Designing a nanobody against U2 snRNP-associated SURP motif-containing protein-like

The target is U2 snRNP-associated SURP motif-containing protein-like, from Bilateria, possibly a single domain of it: TLCIALVKVVIPTERPLLQLIHRMIEFVVREGPMFEAMIMNREINNPMFRFLFENQSPAHVYYRWRLYSILQGETPTRWRTDEFRMFKNGSWWRPPPINPYLQGMPEELAPQVEHHIPKKGQLSE

The starting nanobody, numbered sequentially along its chain, is: QVQLVESGGGLVQPGGSLRLSCAASGIIFPFSTAGWYRQAPGKQRELVARSKSLGRTEYADSVKGRFTISRDNDKSTVYLQMNSLKPEDTAVYYCNILYLIRDGSHYESSWGQGTQVTVSS

Predicted structure:
Amino acid sequence: TLCIALVKVVIPTERPLLQLIHRMIEFVVREGPMFEAMIMNREINNPMFRFLFENQSPAHVYYRWRLYSILQGETPTRWRTDEFRMFKNGSWWRPPPINPYLQGMPEELAPQVEHHIPKKGQLSE
Amino acid sequence: QVQLVESGGGLVQPGGSLRLSCAASGIIFPFSTAGWYRQAPGKQRELVARSKSLGRTEYADSVKGRFTISRDNDKSTVYLQMNSLKPEDTAVYYCNILYLIRDGSHYESSWGQGTQVTVSS
Repeated sequence: TLCIALVKVVIPTERPLLQLIHRMIEFVVREGPMFEAMIMNREINNPMFRFLFENQSPAHVYYRWRLYSILQGETPTRWRTDEFRMFKNGSWWRPPPINPYLQGMPEELAPQVEHHIPKKGQLSE
Repeated sequence: QVQLVESGGGLVQPGGSLRLSCAASGIIFPFSTAGWYRQAPGKQRELVARSKSLGRTEYADSVKGRFTISRDNDKSTVYLQMNSLKPEDTAVYYCNILYLIRDGSHYESSWGQGTQVTVSS
């Protein structure tokens, strides 16, 4: 059935969209679900907030996952990477990988990977 | 298949205490906010207490200092601790939960069946 579908989370690369998503999450975490409900009602026809309504889009998927992650006590730089369900009989979610170069992975967990990319010193100097 | 199960009401003497519980299932509880409302015979339903976010709460003036709303995310349950109860607190108490529907497209609210609280000697 559809409840076994896998939702793959991909972090958006468009900076303005990513910034808006993160700002929305900050407000929803601080102000609560009533704030999100208000914005959804007010901005239903605003293209800038389309990510709230297009529930199959990658941006919506990222927004919902990140909001859930923060509400569960995870941080912007550390979260579970194993697949999980947000509720019983719901879809499986696959979080994005933690990239040590982009996501702030602790250096002691990935120091050898960071030093394996030597091309920058060659090209810049 | 959203279900709200209320419990904890009953008959109590003035000055007594009761704790109401509202257990929710079928929702993503962290995306929800909940409150307690009450309705006395012949009166409109009124907000008693609402859990907002980050530990913030809202209380009706008539219950401030006596009632405390709390939530347990691990048990998907909202509580109302009612202390120093008065006859004027007699009412049917309802749990209301505003929750994000499962496809993520909008919020809906659901009401519990109500639980009677009676304060009398």

All structures and binding outcomes here come from computation, and none has been measured.

Does P30→I + Y107→W improve binding, or is it a liability? In the starting design, our first template, CDR1's P30 rests on target Y68 and L71. CDR3's Y107 lies against target P33, E36, A37 and M40, hydrogen bonding to E36. The pair is predicted to be a severe liability. No reliable pose emerges, so neither substitution can be blamed alone.

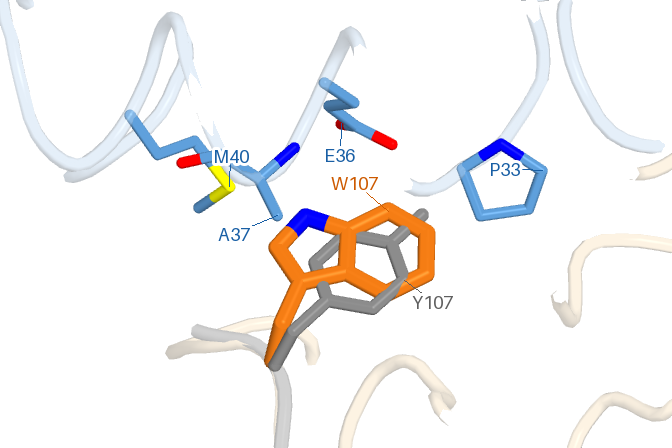
Y107→W is laid onto the template's pose, with the old side chain gray, the new one orange, and target P33, E36, A37 and M40 blue. These views use one predicted model apiece and draw its polar contacts as dashes; the text goes by what most predictions agree on, which may be fewer bonds.

How does S105→T + Y107→W affect the binder? In CDR3, S105 only grazes target M40 and F53, while Y107 bonds to target E36. The variant probably underperforms the template by far, and has no dependable pose. Suspicion falls on the recurring tryptophan, which is bulkier than tyrosine and lacks its hydroxyl.

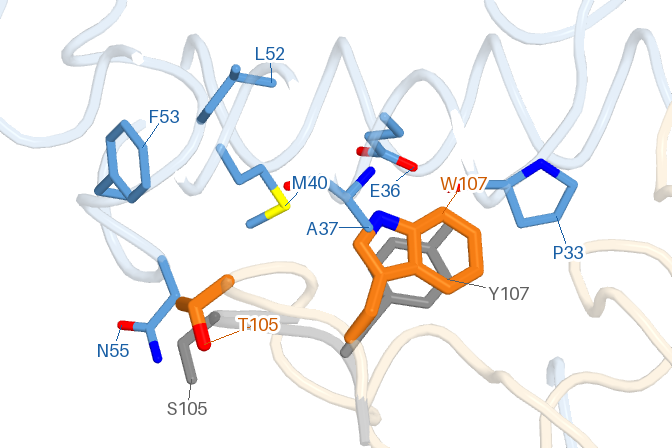
S105→T + Y107→W is overlaid on the template's pose beside target E36, M40 and F53.

How does S53→L + L54→G bind compared with the template? In CDR2, S53 brushes target V29 and G32, and L54 leans on V29. Predicted binding is far weaker, with no trustworthy pose. Leucine might crowd position 53, or glycine might remove useful packing and loosen the loop.

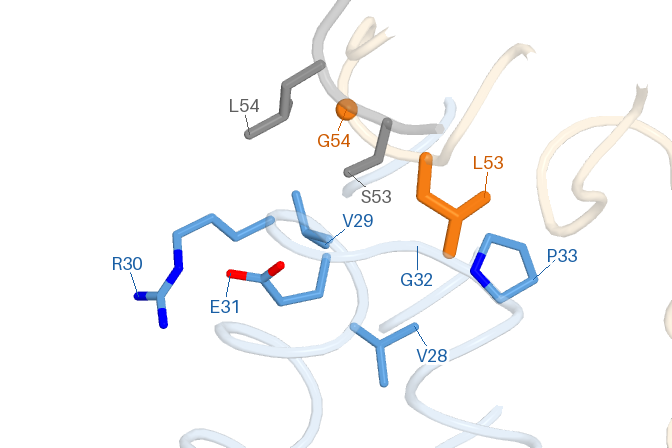
S53→L + L54→G is placed on the template's pose near target V29, R30 and G32.

Is binding tighter, looser or the same with L98→F? This CDR3 leucine touches target M34. Much tighter, says the prediction, and the variant becomes the template. F98 reaches target P33, M34 and A37, suggesting that the ring covers this nonpolar helical patch more fully. The gain comes even though binder R50 loses its contact with M34 and binder R56 its hydrogen bond to the target R30 backbone.

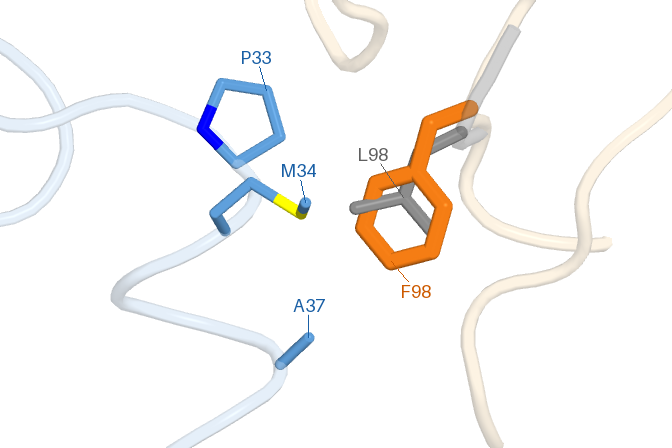
L98→F is shown with target P33, M34 and A37.

Where should I27→K + F98→V rank against the template? CDR1's I27 skims target F87, while F98 covers target P33, M34 and A37. It ranks far below in predicted binding, without a reliable pose. Valine is probably too short to replace the ring, although the lysine may also contribute.

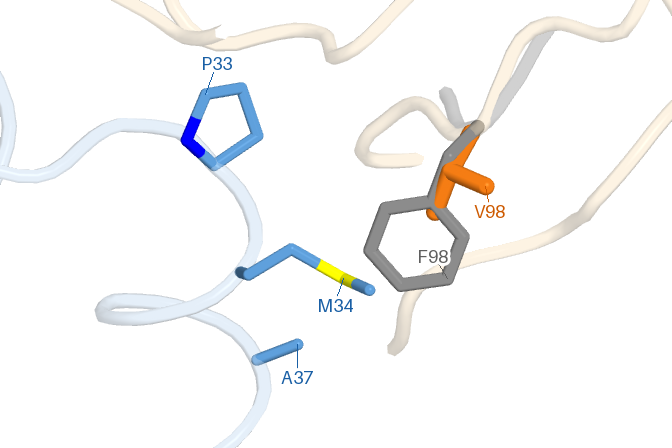
F98→V is laid onto the template's pose beside target P33, M34 and A37.

How does G104→A + Y107→M compare with the template in affinity? CDR3's G104 lightly touches target M40, L52, N55, H60 and R64, and Y107 still packs around target E36 and bonds to it. The variant is expected to fall far short, and cannot be placed with confidence. Methionine gives up both ring and hydroxyl, while alanine may hinder a turn that suits glycine.

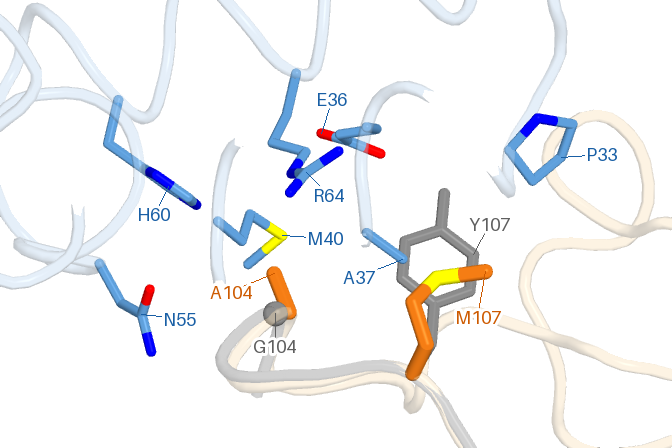
G104→A + Y107→M is overlaid on the template's pose near target E36, M40, N55 and R64.

Does T33→V + F98→Y help or hurt? CDR1's T33 and CDR3's F98 both meet target P33, and F98 also covers target M34 and A37. The pair is predicted to hurt badly, leaving no convincing pose. One substitution removes a hydroxyl and the other adds one beside a nonpolar patch, so either could upset the fit.

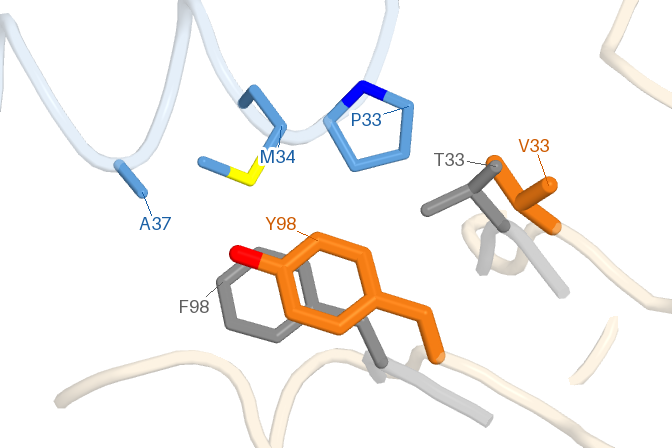
T33→V + F98→Y appears with target P33, M34 and A37.

What does D103→S + S105→T do for the binder? In CDR3, D103 hydrogen bonds through its backbone to target N55, and S105 now grazes target M40 and N55. The variant probably outperforms the template, and it takes over that role. S103 keeps the backbone bond, T105 settles against target F53 and N55, and binder R56 regains its bond to target R30. Threonine's extra methyl may supply the packing, but its effect cannot be separated from removing the aspartate's charge.

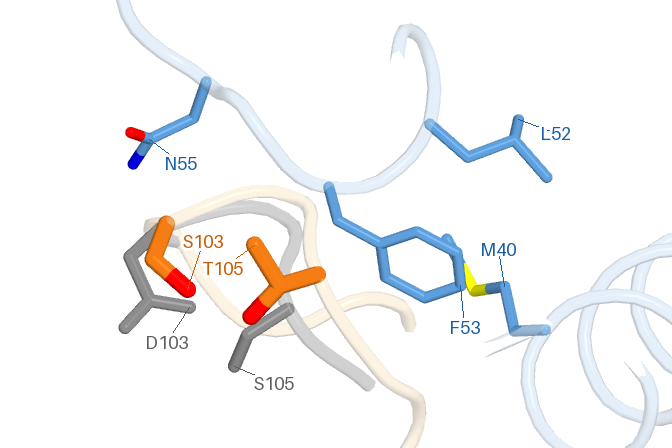
D103→S + S105→T is shown with target M40, L52, F53 and N55.

How tightly does S32→Q + Y107→L bind relative to the template? CDR1's S32 just reaches target P33, while Y107 spans target P33, E36, A37 and M40. Modelled binding is much weaker, with no settled pose. Every variant replacing Y107 has fared badly, which suggests that its ring and hydroxyl matter, though each also carries a second substitution.

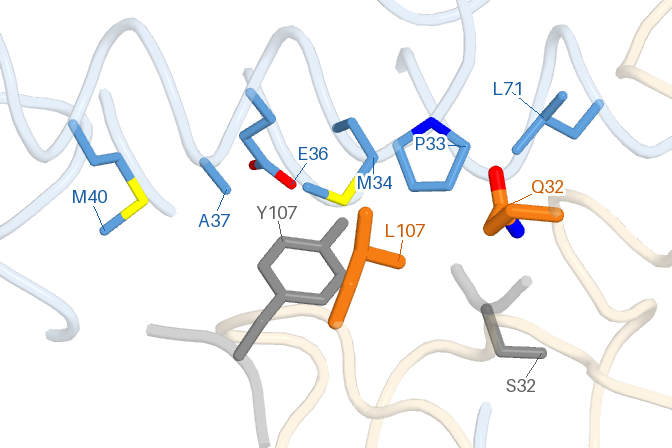
S32→Q + Y107→L is drawn beside target P33, E36, A37 and M40.

What is the verdict on G26→Y + I28→V: tighter, looser or the same? In CDR1, G26 brushes target F87, and I28 sits against target Y68, M86 and F87. Computed binding is tighter, and both substitutions join the template. Y26 reaches target N89, while the smaller V28 keeps the isoleucine's partners. The added aromatic surface is a plausible reason, but neither substitution is tested alone.

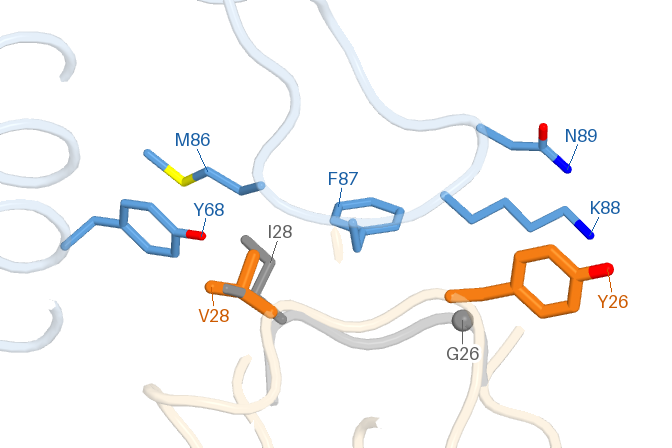
G26→Y + I28→V appears with target Y68, M86, F87 and N89.

How should L54→N + S103→P be ranked against the template? CDR2's L54 now rests on target R30, and the backbone of S103 bonds to target N55. The prediction puts it far below, with no credible pose. Asparagine makes a hydrophobic side chain polar, while proline restricts the backbone and removes its amide hydrogen, and either could be costly.

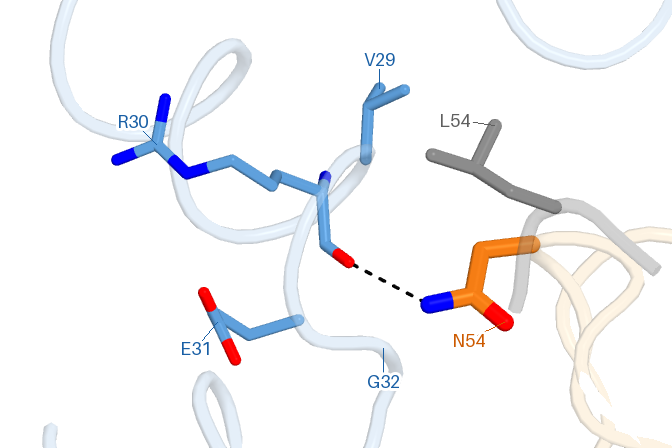
L54→N is shown beside target V29, R30, E31 and G32.

How does the affinity of I27→M + S103→N compare with the template's? I27 scarcely meets target F87, and S103 holds its backbone bond to target N55. Predicted affinity falls short. N103 preserves the bond, but M27 finds no lasting contact. Binder F31 gains target M86, while binder Y26 loses target N89 and binder V28 loses target Y68 and M86, so a shift in CDR1 may explain the decline.

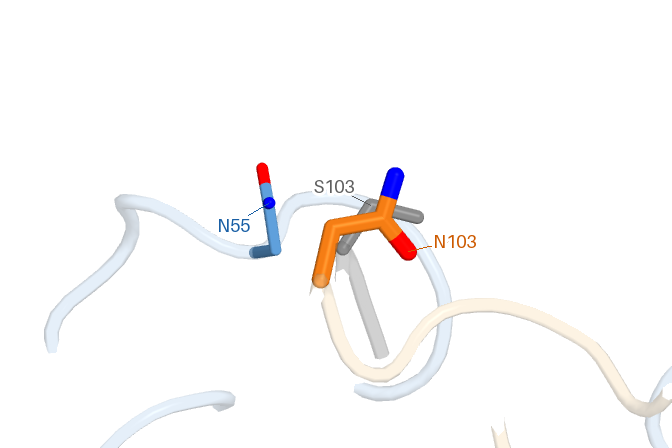
S103→N is drawn with target N55.

Is R56→Q + L100→F an improvement or a liability? CDR2's R56 bonds to the target R30 backbone, and CDR3's L100 lies against target R64. It is a major liability in the model. Q56 only grazes R30, and although F100 still meets R64, binder P30, F31 and T33 lose target L71, R64 and P33, respectively. The missing hydrogen bond, a larger ring displacing CDR1, or both could be responsible.

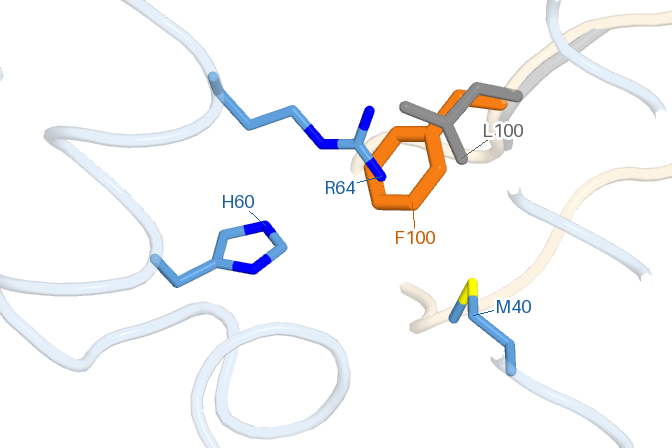
L100→F appears beside target M40, H60 and R64.

How does the binder fare with I27→L + F31→Y? In CDR1, I27 skims target F87, and F31 nestles among target R64, L67, Y68 and L71. The variant probably underperforms the template by a wide margin. L27 has no stable partner, while Y31 bonds to the R64 backbone and trades L71 for target M86. Binder L54 picks up L71, but binder Y26 and T33 lose target N89 and P33. Accommodating the hydroxyl may disturb more packing than its new bond repays.

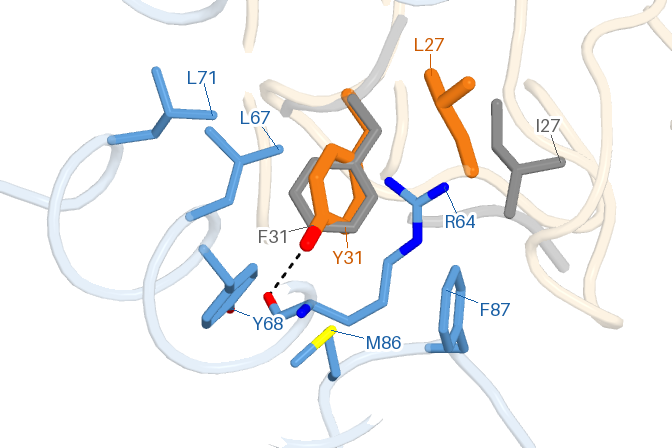
I27→L + F31→Y is shown with target R64, L67, Y68, L71, M86 and F87.

Does I27→D make binding tighter, looser or the same? The template's I27 makes only glancing contact with target F87. Predicted binding is about the same, so the template stays. D27 lies against target F87 and K88 and bonds to the K88 backbone. Binder P30 and F31 gain F87, and F31 also gains target M86. However, binder Y26 loses target N89 and binder V28 loses target Y68 and M86, so gains and losses seem to cancel.

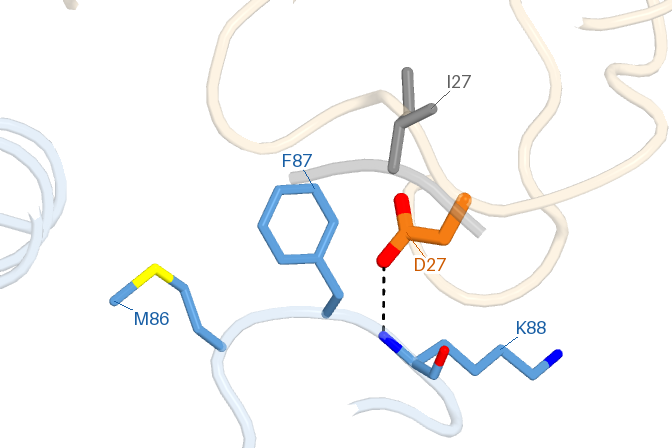
I27→D is drawn beside target M86, F87 and K88.

The best design overall carries G26→Y + I28→V + L98→F + D103→S + S105→T. Its modelled interface is confident, and it is predicted to bind far better than the start: QVQLVESGGGLVQPGGSLRLSCAASYIVFPFSTAGWYRQAPGKQRELVARSKSLGRTEYADSVKGRFTISRDNDKSTVYLQMNSLKPEDTAVYYCNIFYLIRSGTHYESSWGQGTQVTVSS

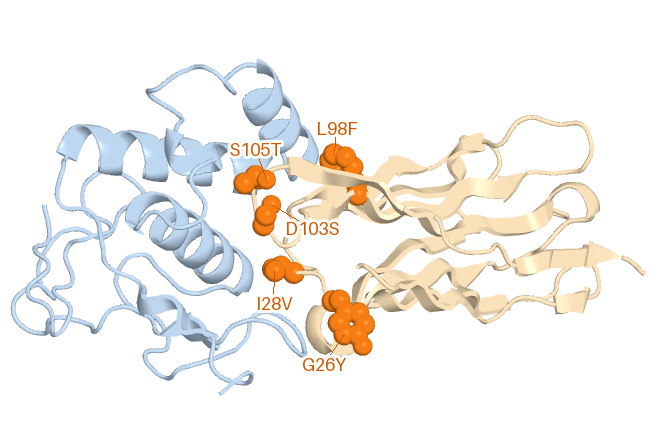
The whole final complex has the target in pale blue, the binder in pale orange, and side chains that differ from the start as orange spheres.

Against this target, the predictions favor aromatic rings on the helical surfaces. The clearest case is phenylalanine at binder position 98, over target P33, M34 and A37. Paired substitutions also suggest keeping binder Y107 for its packing and its bond to target E36, and binder P30 and F31 against target Y68 and L71.

Around that core, the predictions favor the binder pairs Y26 with V28, along the target loop from M86 to N89, and S103 with T105, near target F53 and N55. They also support retaining the binder's hydrophobic L54 and L100, hydrogen-bonding R56, and small T33 and G104. They discourage replacing Y107, shrinking F98, adding a hydroxyl to F31 or F98, and placing proline at 103, though most of these warnings rest on paired substitutions. New contacts near binder position 27 appear to offer little when they cost existing ones in CDR1.